Designing an antibody against a DUF6504 protein

The target was a DUF6504 domain-containing protein from Bacillota, possibly just one domain of it.

Target sequence: MMFEEIKEPVTVVAVFSRSKVAPRLFTWRQRNYSISRVTASWSDYEGEARRLFFSVVTDGANLYELCFHTRSLQWNLLRIYHD

Starting antibody Fv: VH: EVQLVESGGGLIQPGGSLRLSCAASGLRLSYYNLSWVRQAPGKGLEWVSVIRISSAADYADSVKGRFTISRDNSKNTLYLQMNSLRAEDTAVYYCARLDSDLESWGQGTLVTVSS VL: DIQMTQSPSSLSASVGDRVTITCQASQDVYDWLNWYQQKPGKAPKLLIYDADDLETGVPSRFSGSGSGTDFTFTISSLQPEDIATYYCQQGLILSYTFGQGTRLEIK

Here is the predicted structure of the unmutated complex.
Amino acid sequence: MMFEEIKEPVTVVAVFSRSKVAPRLFTWRQRNYSISRVTASWSDYEGEARRLFFSVVTDGANLYELCFHTRSLQWNLLRIYHD
Amino acid sequence: EVQLVESGGGLIQPGGSLRLSCAASGLRLSYYNLSWVRQAPGKGLEWVSVIRISSAADYADSVKGRFTISRDNSKNTLYLQMNSLRAEDTAVYYCARLDSDLESWGQGTLVTVSS
Amino acid sequence: DIQMTQSPSSLSASVGDRVTITCQASQDVYDWLNWYQQKPGKAPKLLIYDADDLETGVPSRFSGSGSGTDFTFTISSLQPEDIATYYCQQGLILSYTFGQGTRLEIK
Repeated sequence: MMFEEIKEPVTVVAVFSRSKVAPRLFTWRQRNYSISRVTASWSDYEGEARRLFFSVVTDGANLYELCFHTRSLQWNLLRIYHD
Repeated sequence: EVQLVESGGGLIQPGGSLRLSCAASGLRLSYYNLSWVRQAPGKGLEWVSVIRISSAADYADSVKGRFTISRDNSKNTLYLQMNSLRAEDTAVYYCARLDSDLESWGQGTLVTVSS
Repeated sequence: DIQMTQSPSSLSASVGDRVTITCQASQDVYDWLNWYQQKPGKAPKLLIYDADDLETGVPSRFSGSGSGTDFTFTISSLQPEDIATYYCQQGLILSYTFGQGTRLEIK
């Protein structure tokens, strides 16, 4: 699977339940992307701060990798994987 | 139905090399982070390696520098190249998808490292 | 890596007993803790994810609780088919470490 590195801030509508986060929609370059499925979620540490990662599918063939920085509360689109 | 099928296990001498394969059906491996987990006879489960969707890989300290995880998305197959094998690498090796609410495991392939 | 410590290493119980297994993480894993059942010669099977959520098709006698570093797995009324080894596993970071396992036997 080919991918592009994006590494740009995005706006995300997400549901927070206990310590879990579920992204539902993200806005990137003024376009809205409805998330139809989260295919994977995981985390790591950046220093002492945790990052949450989400691999998501929209209504197209592409897979999007989102990252939530728990300290700054910032969302980024990291990568787009093209099928 | 999702199936993961490991192959390539066998008997090998210490210092030898072996390549494990995990063929997938019912899911596209390119969409997931994928792991190898092993279990020595009579022992517990030990995480070995993960390959991320980006193809970046991480390894357990016990196998770093000796094992290489990879995949071929066109063949929908995950690999584990095992070099410089030691007796303590003797185990059943499972391929698994562990970072989704749709977890999946293969049935495992036995690797025996013995003189 | 996050170390996972299970207790006890083994236990024997009678059909109908309440069985409790505990798991401690070396650092905060929030509720990102899974429980697996493994029968001899078989791959592990997920029973509980995110500390207390039952996987589809898992009987309601299985339950989990806890958050942070201390977690509990419970079988409310032990059945003969529950003979297995049980593992906790942290799902927080991709180096998915497992507890050492708890072997459960029926008296």

The site centred on the target's strand residues R37 to S43, with R18, K20 and R50 near the light chain and M1, L63 and Y81 near the heavy chain. Antibody residues carry the prefix H: or L:, numbered sequentially along each chain, and unprefixed residues are the target's. Every structure and binding outcome here was computed, not measured. Each design made one replacement in the baseline, the best sequence up to that point.

The first design changed Q to H at position L:27, in CDR-L1, where glutamine hydrogen-bonded to Y45. Predicted affinity held level, and the baseline stayed. Histidine made no steady target contact, suggesting that this bond contributed little.

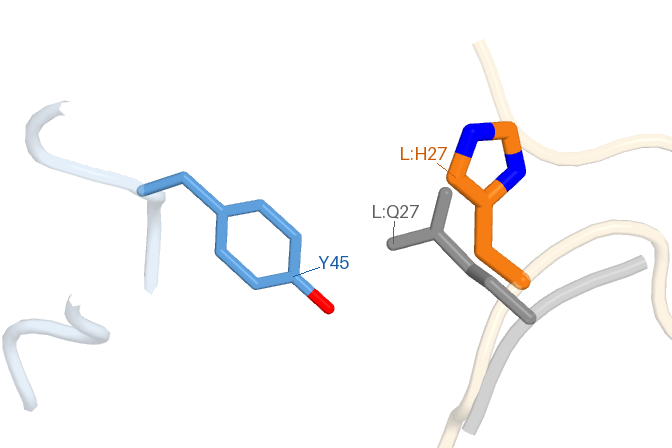
Q to H at L:27 beside Y45, with the old side chain gray, the new one orange and target residues blue. In every panel, a dashed line is a polar contact in that particular model; the description keeps to bonds found in a majority of the models.

Next came L to W at position L:92, in CDR-L3. The leucine lay against R50 while its backbone paired with S43. This binder was predicted to fall far short of the baseline. It could not be placed confidently on the target, perhaps because an indole was too bulky so close to the strand.

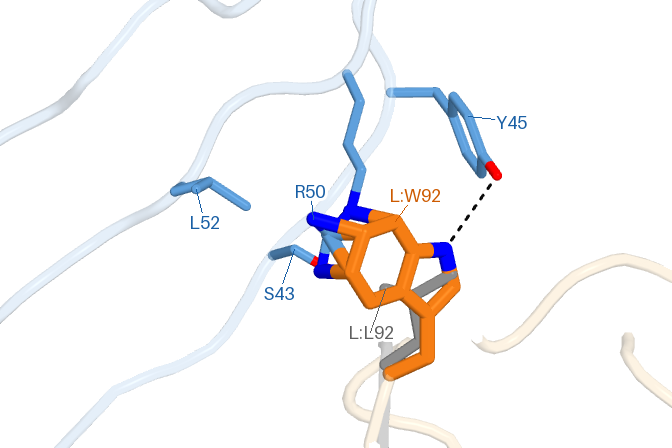
L to W at L:92, with S43, Y45, R50 and L52.

In CDR-H3, S to F at position H:100 replaced a serine that only grazed T39. The replacement was expected to weaken the complex greatly. No reliable binding arrangement emerged, so crowding by the ring was only a guess.

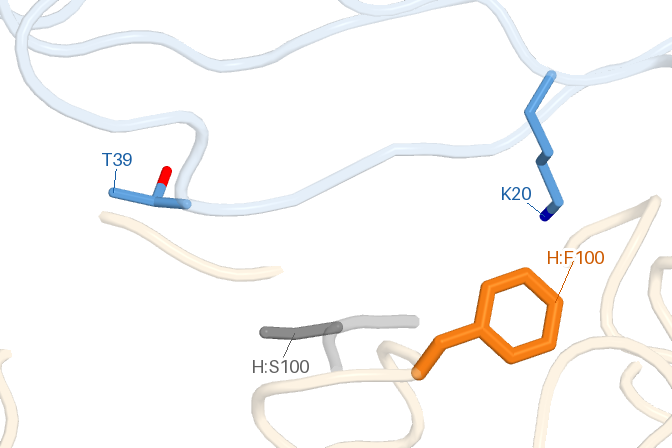
S to F at H:100, overlaid on the baseline's pose, with K20 and T39.

Y to R at position L:96 replaced a CDR-L3 tyrosine that brushed S41 and W42. The variant's modelled binding surpassed the baseline's, and it became the new baseline. Arginine hydrogen-bonded to the backbone of S41, as did the side chain of H:D99, and H:L102 settled against T39, although two salt bridges to R18 were lost. A long, flexible donor probably suited the exposed strand backbone better than a rigid ring.

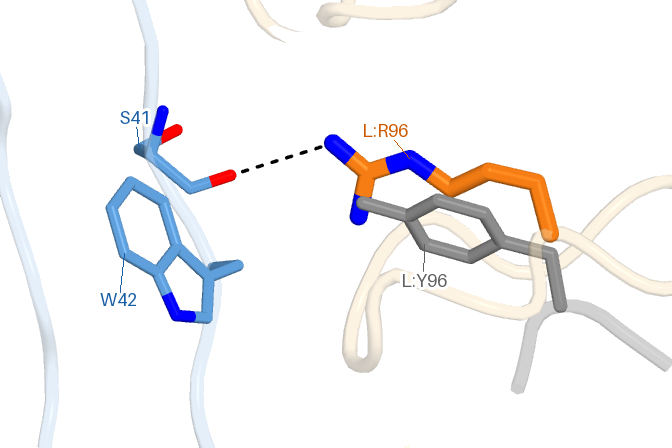
Y to R at L:96, with S41 and W42.

With L:R96 in place, Y to W at position H:32 altered a CDR-H1 residue that hydrogen-bonded to R37 and rested on T39. Predicted affinity dropped sharply. Tryptophan still met T39, but the R37 bond and the H:D99 bond to S41 disappeared. The larger ring may have disturbed the fit along the strand.

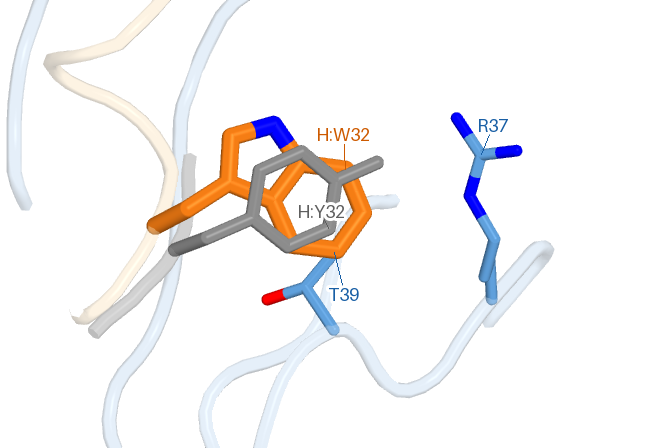
Y to W at H:32, with R37 and T39.

Y to H at position H:32 replaced the same tyrosine beside R37 and T39. Computed affinity was about the same, and the baseline stood. Histidine lay against T39 and hydrogen-bonded to its backbone. It too lacked the R37 bond, so size seemed the likelier problem with tryptophan.

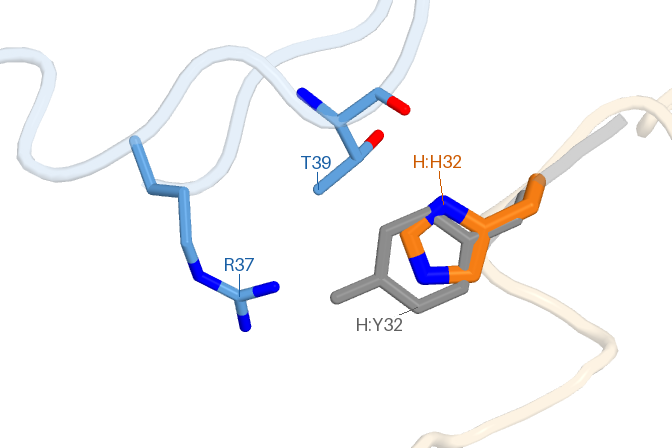
Y to H at H:32, with R37 and T39.

L to S at position L:92 removed a side chain that touched S43 and R50. The binder was predicted to perform like the baseline, which was kept. Serine preserved the backbone pairing with S43 and formed its own hydrogen bonds to S43 and R50. Either small polar or aliphatic side chains apparently suited this spot, provided the backbone could pair.

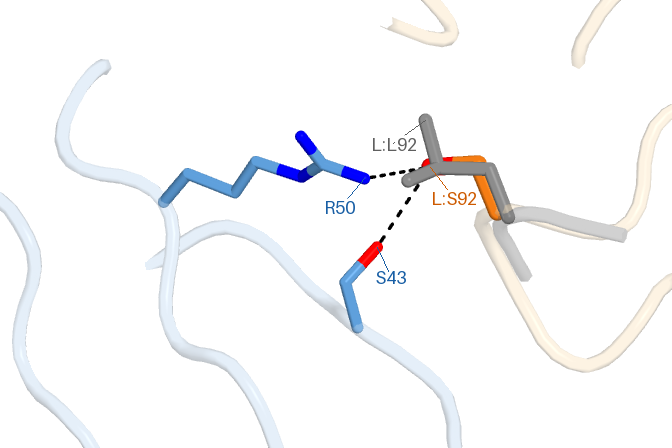
L to S at L:92, with S43 and R50.

N to A at position H:33 trimmed a CDR-H1 asparagine in faint contact with A40 and W42. This was expected to weaken the complex. Alanine had no lasting target contact, but so small a loss did not readily explain the result.

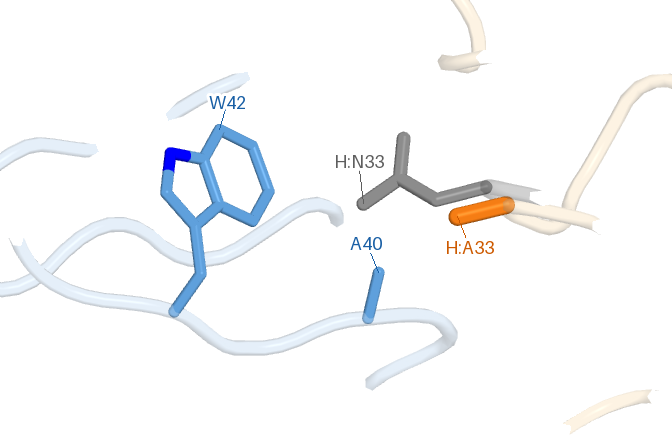
N to A at H:33, with A40 and W42.

In CDR-H2, S to T at position H:54 added a methyl group to a residue lying against Y81. The variant's predicted binding trailed the baseline's. Threonine reached R79 as well as Y81, but heavy-chain hydrogen bonds to R37, T39 and S41 vanished. A branched side chain may have nudged the heavy chain out of position.

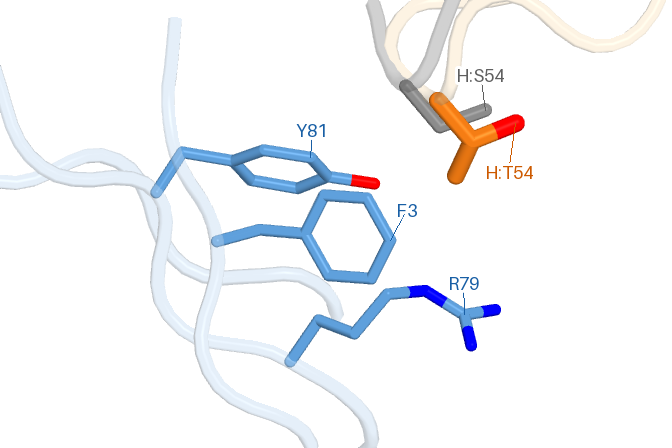
S to T at H:54, with F3, R79 and Y81.

L to I at position L:94 reshaped a CDR-L3 side chain resting on W42. Modelled affinity was maintained, leaving the baseline as it was. Isoleucine also sat on W42, which seemed to accept either aliphatic shape at this size.

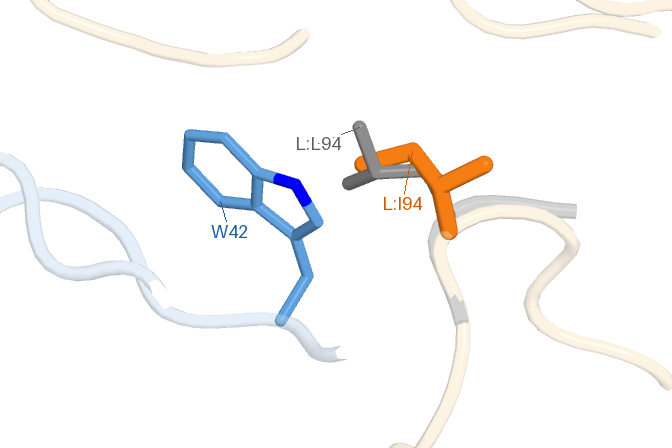
L to I at L:94, with W42.

D to L at position L:52, in CDR-L2, replaced an aspartate that formed a salt bridge with R18. Predicted affinity improved, and this design became the baseline. Leucine lay against R18, while L:D31 and L:D53 regained their salt bridges to it. Arginine has a greasy stem as well as a charged tip, so one nonpolar neighbour and two acids may have served it better than three competing acids.

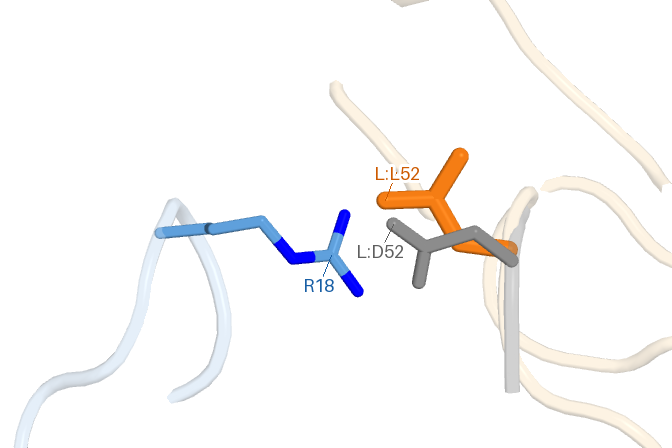
D to L at L:52, with R18.

With L:R96 and L:L52 carried forward, the next design made Y to E at position H:31. This CDR-H1 tyrosine touched M1 and L63, hydrogen-bonded to the backbone of A61, and bound T39 through its own backbone. The binder was predicted to underperform the baseline. Glutamate kept only the L63 contact, and H:D99 lost its bond to S41. A charged group was probably a poor substitute for a ring on this largely nonpolar patch.

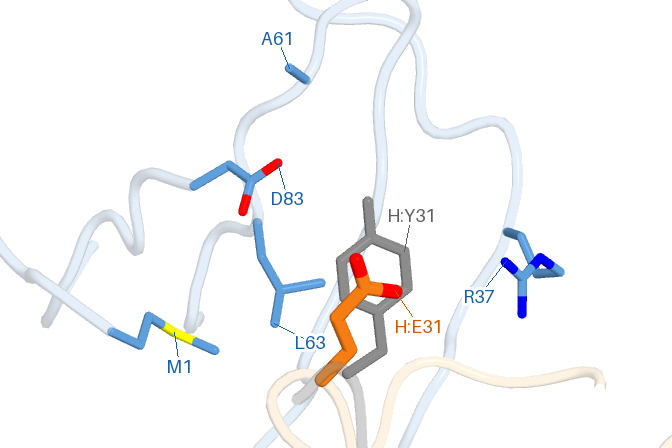
Y to E at H:31, with M1, R37, A61, L63 and D83.

Y to L at position H:32 again replaced the tyrosine bonded to R37 and seated on T39. The complex was expected to be about as strong, so tyrosine stayed. Leucine kept the T39 contact without the R37 bond, and H:R97 gained a bond to the backbone of T39. Covering T39 without excess bulk appeared to be enough.

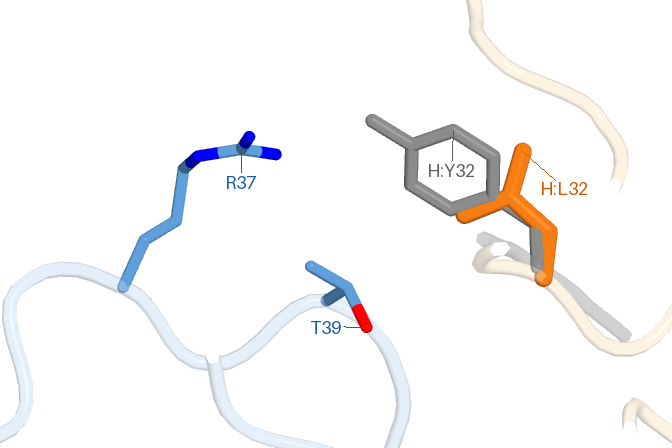
Y to L at H:32, with R37 and T39.

S to I at position H:54 revisited the serine beside Y81. The variant's computed binding was weaker than the baseline's. Isoleucine touched R79 and Y81, and H:R52 ended up near R79, pairing two positive charges. Threonine and isoleucine both branch next to the backbone, so their shape seemed a likelier shared fault than polarity.

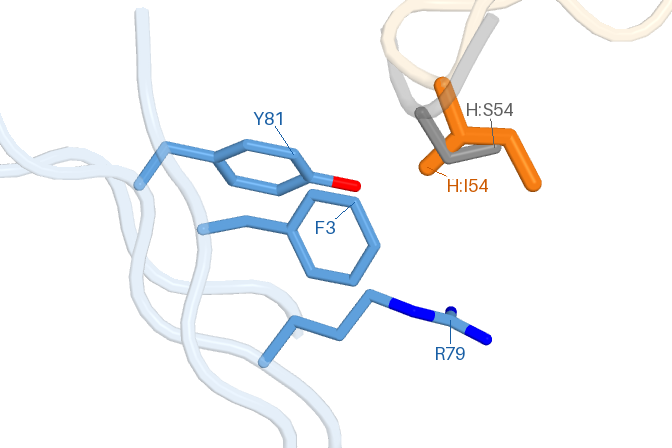
S to I at H:54, with F3, R79 and Y81.

L to F at position L:94 put a ring in place of the leucine on W42. Predicted affinity worsened greatly. Phenylalanine still touched W42, but L:D31 lost its salt bridge to R18 and a bond to S19, and H:D99 let go of S41. The extra bulk may have shifted the surrounding interface.

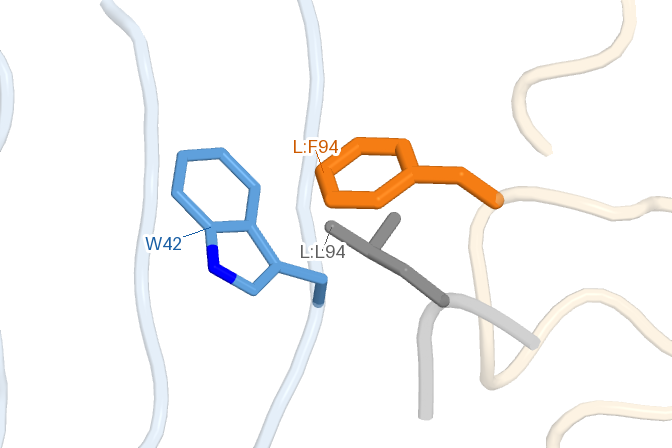
L to F at L:94, with W42.

W to D at position L:32 replaced a CDR-L1 tryptophan that lay against W42 and hydrogen-bonded to the backbone of S19. Predicted affinity rose far above the baseline's, and the replacement was kept. Aspartate formed salt bridges with both K20 and R50, while L:L92 gave up one of its bonds to S43. An acid between two basic side chains was probably worth more than the aromatic contact.

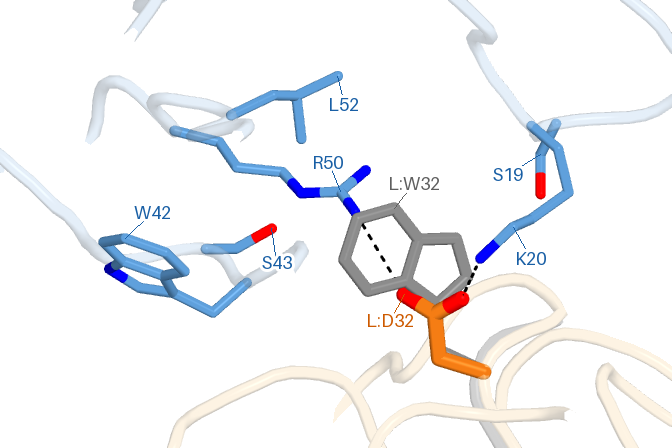
W to D at L:32, with S19, K20, W42, S43, R50 and L52.

That design was the best overall, combining Y to R at position L:96, D to L at position L:52 and W to D at position L:32. It had a confidently modelled interface and was predicted to bind far better than the starting antibody.

Final antibody Fv: VH: EVQLVESGGGLIQPGGSLRLSCAASGLRLSYYNLSWVRQAPGKGLEWVSVIRISSAADYADSVKGRFTISRDNSKNTLYLQMNSLRAEDTAVYYCARLDSDLESWGQGTLVTVSS VL: DIQMTQSPSSLSASVGDRVTITCQASQDVYDDLNWYQQKPGKAPKLLIYDALDLETGVPSRFSGSGSGTDFTFTISSLQPEDIATYYCQQGLILSRTFGQGTRLEIK

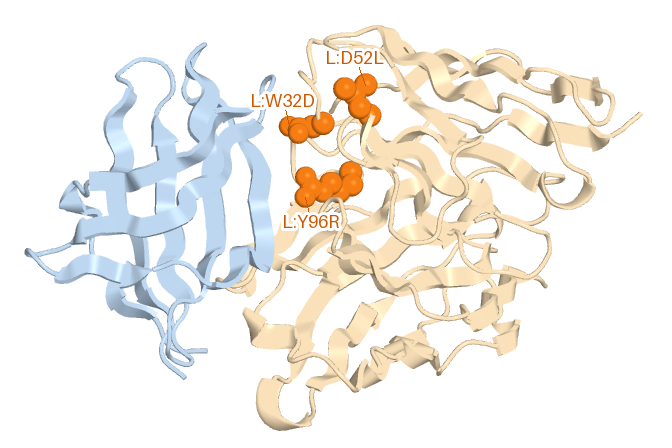
The final complex, with the target pale blue, the antibody pale orange and side chains differing from the start as orange spheres.

For this target, the predictions favored matching the basic patch with well-placed acids: aspartate at L:32 between K20 and R50, supported by L:D50 at K20 and L:D53 at R18, with nonpolar leucine at L:52 against R18. Along the strand they favored hydrogen bonds to the target's backbone, with arginine at L:96 reaching S41 and the L:92 backbone pairing with S43, whether it bore leucine or serine.

The nonpolar contacts called for a close fit. The predictions favored tyrosine at H:31 over M1 and L63, leucine or isoleucine at L:94 on W42, and tyrosine, histidine or leucine at H:32 on T39. They went against an acid at H:31, alanine at H:33 and branched replacements for serine at H:54. Above all, they went against adding aromatic bulk at H:32, H:100, L:92 or L:94, where the antibody lay close to the target's strand.